User: The target is a bacterial type II toxin-antitoxin system VapC family toxin.

Target sequence: MKDRVLIDTDIVLLIQRGNVIATNYALDYIATFDRLSFTELTWYEIVRGYRISGVYQQLDTFESFCQNCDILSLDRKSLDCAANIYADLRKCGELIGEVDILIAGIAIANGMGVATGNVKHFARINGLHVENWAL

Starting nanobody, numbered sequentially along the chain: QVQLVESGGGLVQAGGSLRLSCAASGFTFPPLVIWWYRQAPGKEREWVAAISVVFDLKWYADSVKGRFTISRDNAKNTVYLQMNSLKPEDTAVYYCNVETKTPRRELEDYWGQGTQVTVSA

Co-folded model of the target and the binder:
């Protein structure tokens, strides 16, 4: 039985580049759930990167890709989940990056896991299902 | 009944061009990705180009980038591979492969029978 997941920024970029492993995971997921999901934070990270490099064709391609995805918002419920994650990780001395905490907050608020190539960071979060789509 | 029919192969001199077609029919669900693969004698099958319908993306292997162009005619459910600046190394049987979902919501793929491309020096 497959789990619903948000895909992390690194996985979205791998799909954009035609990475065989990440693409196969994504297609298998879409066969079950119809659409990929990621966050507005991932959108922001990718768009700012393309604007720095000035690759407007890739930006247009990315916007077209986004129309076929569910892009989840950073709302008050997600922020509450993220604040709990932050507090837990800080108390244990195991903090991860703030963007990763926010993405995890969105995932938990929506009853979803996270697909990433950076499993070690997300694995620190209790109760979060994590999948590696880069291997 | 699912059918994939490749056409457009043939014999061409180095530097020449060919356009391959893959006509698809009989699918219950629309294709997710359509791949072009090739297999040279004594070698493993390798992908060369793909069009992702579900992501609206096109991908090319490094060995063909800038020379091959993939395109799709949605109305005819046909995918094309325009092959320019052909080299003897491009000699192979070219196959189309379609990935789609099943009614059980699983990923499944289908292969055509292939079309021969021969590039003479």
């Amino acid at each position: 039985m497959k789990d619903r997941v948000l895909i992390d920024t690194d996985i979205v970029l791998l799909i954009q580049r035609g990475n065989v492993i990440a693409t196969n995971y994504a297609l298998d997921y879409i066969a079950t759930f119809d659409r990929l999901s990621f966050t507005e934070l991932t959108w922001y990270e990718i768009v700012r990167g393309y604007r720095i490099s000035g690759v407007y064709q890739q930006l247009d391609t990315f916007e077209s890709f986004c129309q076929n995805c569910d892009i989840l918002s950073l709302d008050r419920k997600s922020l509450d989940c993220a604040a709990n994650i932050y507090a837990d990780l800080r108390k244990c001395g195991e903090l991860i990056g703030e963007v990763d905490i926010l993405i995890a907050g969105i995932a938990i608020a929506n009853g979803m896991g996270v697909a990433t190539g950076n499993v070690k960071h997300f694995a620190r979060i209790n109760g979060l299902h994590v999948e590696n789509w880069a291997l | 009944q699912v059918q994939l029919v490749e056409s457009g192969g043939g014999l061409v001199q180095a530097g020449g061009s060919l356009r391959l077609s893959c006509a698809a029919s009989g699918f219950t669900f629309p294709p997710l990705v359509i791949w072009w693969y090739r297999q040279a004698p004594g070698k493993e099958r390798e992908w060369v180009a793909a069009i992702s319908v579900v992501f609206d993306l096109k991908w090319y292997a490094d060995s063909v980038k800038g020379r091959f162009t993939i395109s799709r005619d949605n109305a005819k459910n046909t995918v094309y591979l325009q092959m320019n600046s052909l080299k003897p190394e491009d000699t192979a049987v070219y196959y189309c492969n379609v990935e789609t979902k099943t009614p059980r919501r699983e990923l499944e793929d289908y292969w055509g029978q292939g079309t021969q491309v021969t590039v003479s020096a």

Reply: Every structure and effect here is a prediction, and none rests on a binding measurement.

User: The first candidate has phenylalanine in place of the nanobody's Leu32, which grazes the target's Leu27 and Ile30, and methionine in place of Leu57, which rests on the target's Ile15 and Gln16. What happens?

Reply: It is predicted to bind far more weakly, with no reliable placement on the target. Either substitution could be responsible, and neither is kept.

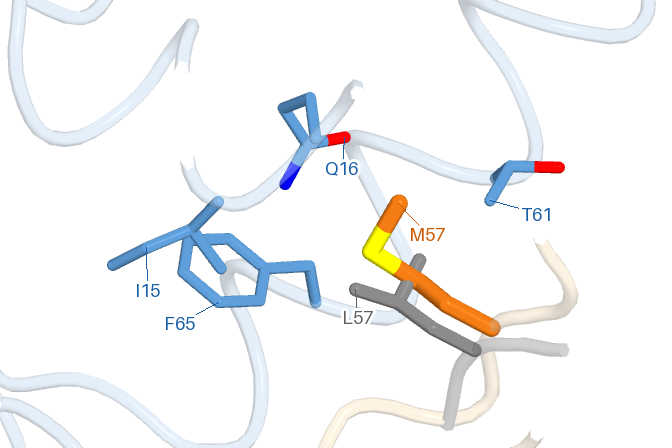
Methionine in place of Leu57 near Ile15, Gln16 and Phe65, with the old side chain gray, the new one orange and target residues blue. These views use one predicted model apiece and draw its polar contacts as dashes; the text goes by what most predictions agree on, which may be fewer bonds.

User: What about isoleucine in place of both Val54 and Leu57? Val54 touches the target's Ile30, and its backbone hydrogen-bonds to Asn68.

Reply: Predicted binding is about the same, so the starting design stays. Ile54 keeps valine's contacts, Ile57 trades the target's Ile15 for Thr61, and the nanobody's Asp56 touches Ser64 without its former hydrogen bond. These similar hydrophobic side chains seem tolerated together.

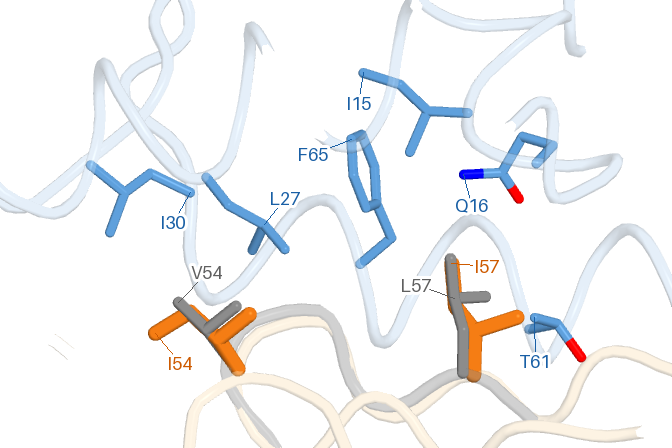
Isoleucine at 54 and 57, with target Ile15, Gln16, Ile30 and Thr61.

User: Next come leucine in place of Phe55, isoleucine in place of Lys58 and threonine in place of Glu106. Phe55 lies against the target's Ile15, Leu27, Ile30, Leu36 and Phe65, Lys58 has no lasting contact, and Glu106 brushes Ala31.

Reply: This candidate is predicted to bind more tightly and becomes the best design so far. Leu55 keeps Leu27, Ile30 and Phe65, while Ile58 and Thr106 remain peripheral. The nanobody's Trp35 now reaches the target's Val20 and Thr23, though Val54 loses its hydrogen bond. A smaller residue at 55 may let the nanobody settle differently, but no substitution can be credited alone.

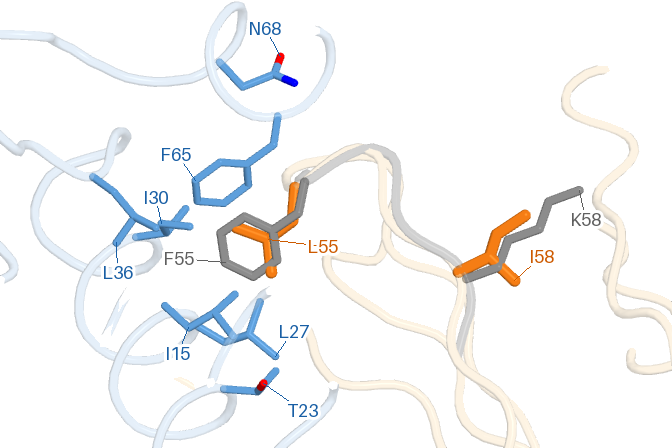
Leucine at 55 and isoleucine at 58, with target Leu27, Ile30 and Phe65.

User: Suppose tyrosine goes in place of both Leu55 and Thr106, and valine in place of Leu107, which sits against the target's Leu27, Asp28 and Ala31?

Reply: Together they are predicted to weaken binding greatly, and no dependable complex emerges. Tyr55 might bury a hydroxyl among hydrophobic residues, or Val107 might be too short.

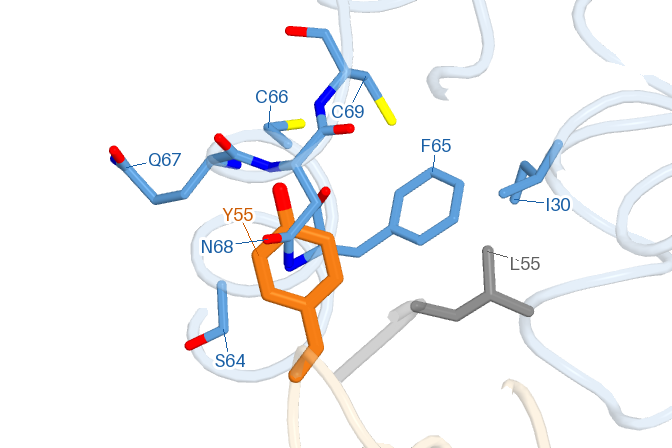
Tyrosine at 55, overlaid on the earlier pose near target Ile30, Phe65 and Asn68.

User: And threonine in place of Val54, which touches the target's Ile30, with asparagine in place of Thr106, at the edge of Ala31?

Reply: The pair is predicted to diminish binding sharply, leaving the pose uncertain. Threonine resembles valine in shape but is polar, which may suit Ile30 poorly; Asn106 could also contribute.

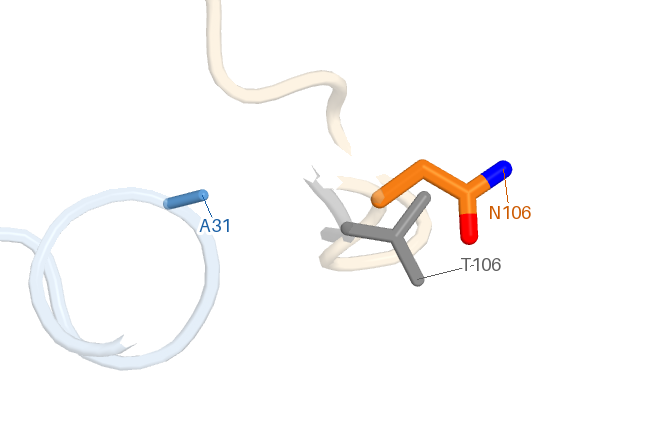
Asparagine at 106, overlaid on the earlier pose beside target Ala31.

User: How about glycine in place of Asp56, valine in place of Thr106 and histidine in place of Leu107? Asp56 touches the target's Ser64, and the others lie by Ala31.

Reply: This one is predicted to bind much worse, without a trustworthy pose. Glycine may loosen CDR2, and histidine puts a polar ring beside the target's Leu27, but their effects cannot be separated.

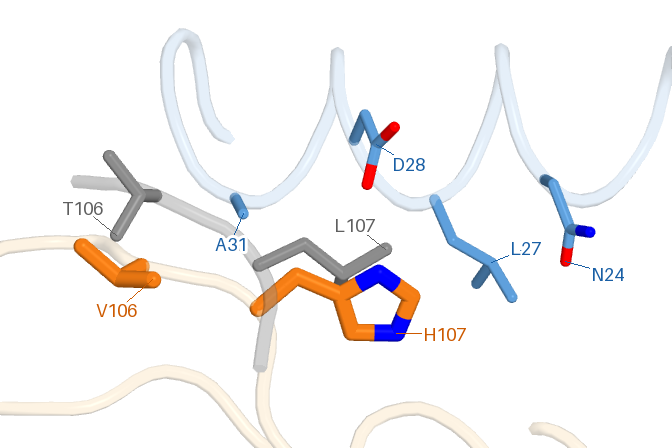
Histidine at 107 and valine at 106, with target Leu27, Asp28 and Ala31.

User: What of lysine in place of Ser52 and aspartate in place of Glu99? Both old residues skim the target's Leu27, and Glu99 also skims Asn24.

Reply: The candidate is predicted to bind far more weakly and finds no clear position. One possibility is that a long, charged lysine fits badly against the hydrophobic patch around Leu27.

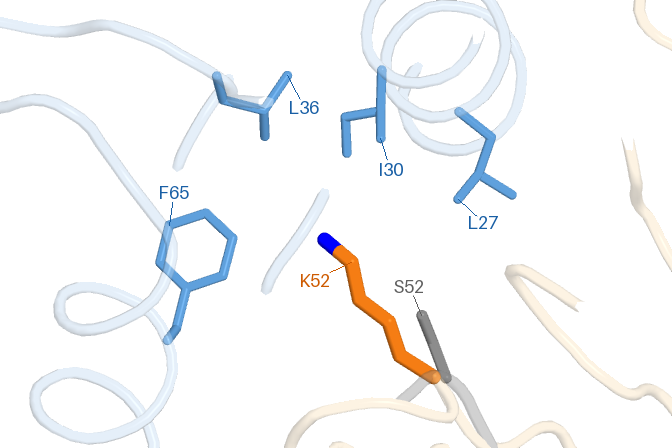
Lysine at 52, overlaid on the earlier pose near target Leu27, Ile30 and Phe65.

User: Now take leucine in place of Val53, which makes no consistent contact with the target.

Reply: That is predicted to strengthen binding, giving a new best design so far. Leu53 has no consistent contact either, so the contacts don't explain the gain. It may influence the shape of CDR2.

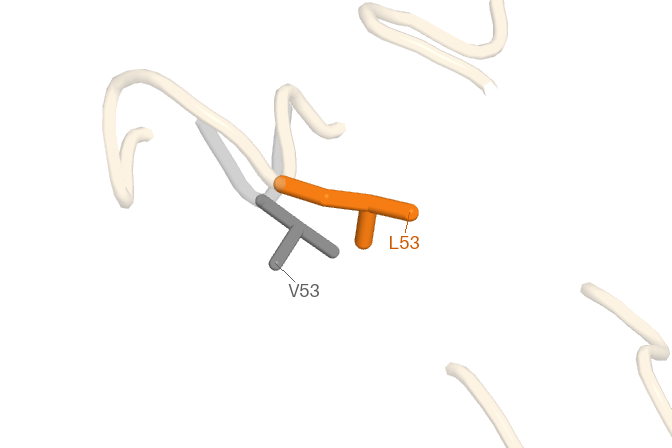
Leucine at 53, with no target residue near enough to draw.

User: What does isoleucine in place of both Leu32 and Leu107 do? Leu32 now touches the target's Ala31, and Leu107 touches Leu27, Asp28 and Ala31.

Reply: It is predicted to weaken binding severely, and the complex is unresolved. Isoleucine branches closer to the backbone than leucine, which could disturb the fit at either site.

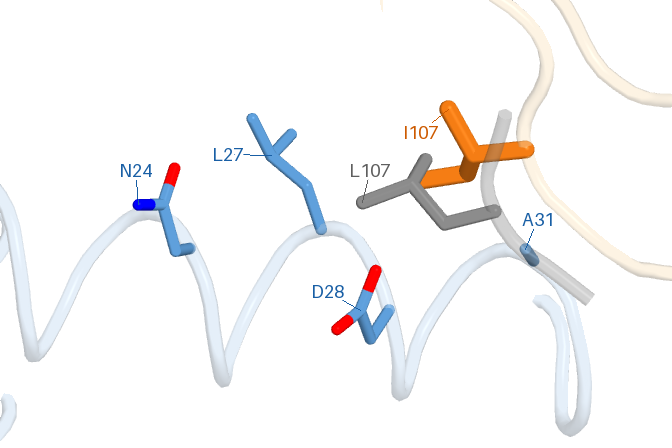
Isoleucine at 107, with target Leu27, Asp28 and Ala31.

User: And tyrosine in place of Leu32, beside the target's Ala31, with serine in place of Asp109, which has no stable contact?

Reply: These are predicted to boost binding, and both join the best design so far. Tyr32 spans the target's Leu27, Ile30 and Ala31, while Ser109 still makes no stable contact. Leu107 gains a backbone hydrogen bond to Asp28 but leaves Ala31, Leu55 leaves Ile30, and the nanobody's Lys101 loses its salt bridge to Asp34.

The ring's broader coverage plausibly helps, though Ser109 may matter too. The earlier Phe32 came with Met57 in a different background, so it says little about rings here.

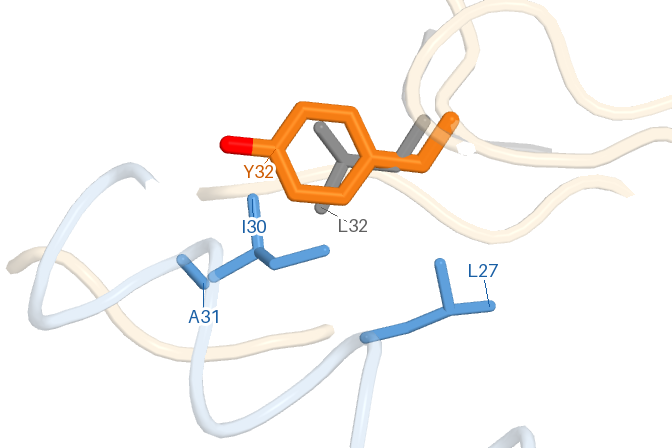
Tyrosine at 32, with target Leu27, Ile30 and Ala31.

User: Consider tryptophan in place of Arg105. The arginine rests on the target's Thr32, hydrogen-bonds with it through side chain and backbone, and forms a salt bridge with Asp34.

Reply: It is predicted to bind worse and is dropped. Trp105 retains only the hydrogen bond from its own backbone to Thr32, and the nanobody's Trp47 loses touch with Val20. A neutral ring cannot pair with Asp34 as arginine does, which probably contributes.

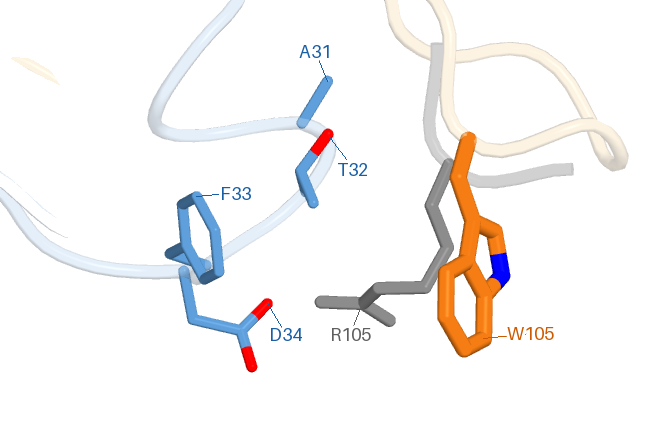
Tryptophan at 105, with target Thr32 and Asp34.

User: What about phenylalanine in place of Leu53, tyrosine in place of Leu57 and isoleucine in place of Leu107? Leu53 stays clear of the target, Leu57 meets its Ile15, Gln16 and Phe65, and Leu107 meets Leu27 and Asp28.

Reply: The combination is predicted to bind much more weakly, with no credible pose. The rings may crowd CDR2, but Ile107 could be enough by itself.

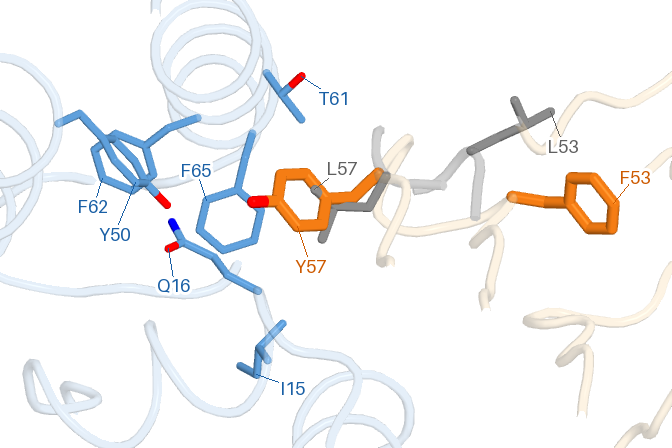
Tyrosine at 57 and phenylalanine at 53, with target Ile15, Gln16 and Phe65.

User: Take just methionine in place of Leu107, which lies against the target's Leu27 and Asp28 and has that backbone hydrogen bond to Asp28.

Reply: Methionine is predicted to diminish binding greatly. It keeps the side-chain contacts and adds Ala31, but the hydrogen bond disappears and the nanobody's Trp35 leaves Thr23. The longer, flexible chain may seat CDR3 differently.

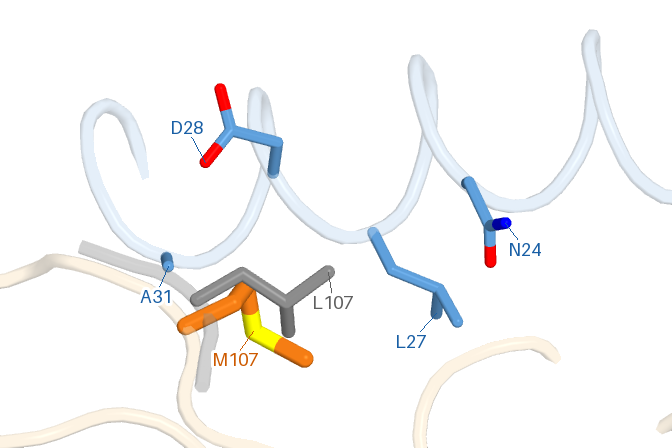
Methionine at 107, with target Leu27, Asp28 and Ala31.

User: And isoleucine in place of that same Leu107, on its own?

Reply: It too is predicted to bind far worse. Ile107 touches the target's Leu27, Asp28 and Ala31, and Leu55 regains Ile30, yet the hydrogen bond to Asp28 is again missing. Shape seems to matter more than added contact, and isoleucine here may account for the earlier setbacks that included it.

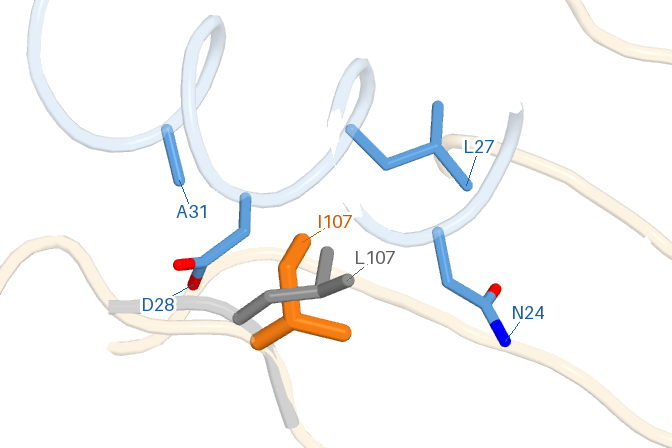
Isoleucine alone at 107, with target Leu27, Asp28 and Ala31.

User: What if phenylalanine goes in place of Leu107, against the target's Leu27 and Asp28?

Reply: The ring is predicted to weaken binding drastically, and no convincing complex forms. It is probably too bulky for a site that appears to favor leucine's particular shape.

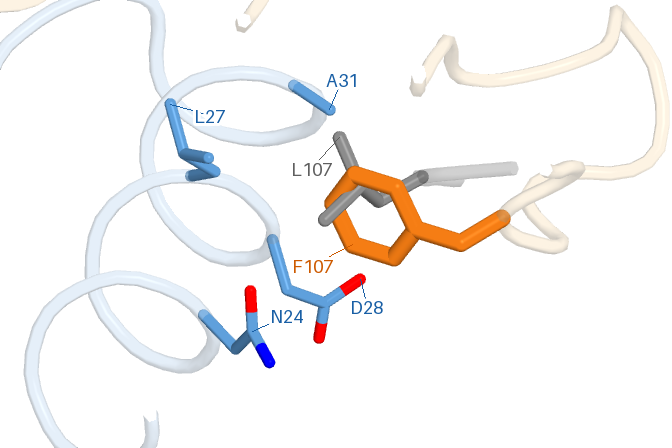
Phenylalanine at 107, with target Leu27, Asp28 and Ala31.

User: Which design is best overall?

Reply: The one carrying Tyr32, Leu53, Leu55, Ile58, Thr106 and Ser109. It is predicted to bind far more tightly than the start, with a confidently modelled interface.

Its sequence: QVQLVESGGGLVQAGGSLRLSCAASGFTFPPYVIWWYRQAPGKEREWVAAISLVLDLIWYADSVKGRFTISRDNAKNTVYLQMNSLKPEDTAVYYCNVETKTPRRTLESYWGQGTQVTVSA

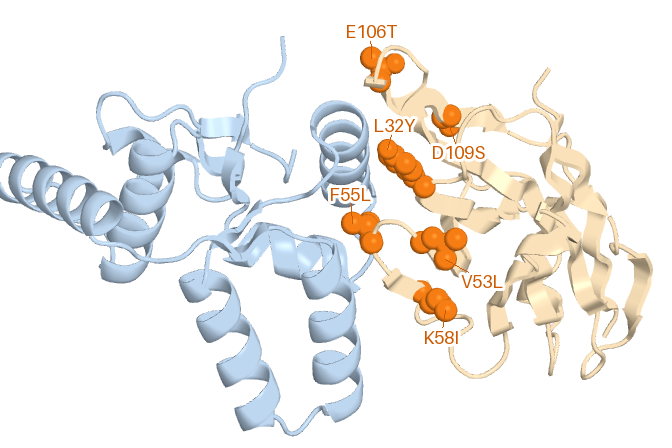
The whole final complex, with the target pale blue, the nanobody pale orange and side chains that differ from the start as orange spheres.

User: What does this target want from a binder?

Reply: The predictions favor hydrophobic coverage of a helical surface centered on the target's Leu27, supplied by the nanobody's Tyr32, Val33, Leu55 and Leu107. Leu55 and Leu57 cover the target's Phe65, and Leu57 also reaches Ile15 and Gln16. The nanobody's Trp35, Trp47 and Trp59 cover the stretch from Arg17 to Thr23, with Trp59 hydrogen-bonding to the backbone of Ile15 and Gln16.

In CDR3, they favor arginine at 105 for the target's Thr32 and Asp34, and leucine at 107, with its backbone bonded to Asp28. Leucine at 53 is also preferred, despite lying off the interface.

They argue against tryptophan at 105 and against methionine, isoleucine or phenylalanine at 107. More tentatively, since these came only in combinations, they discourage lysine at 52, threonine at 54 and tyrosine at 55, all bringing charge or polarity to the hydrophobic patch.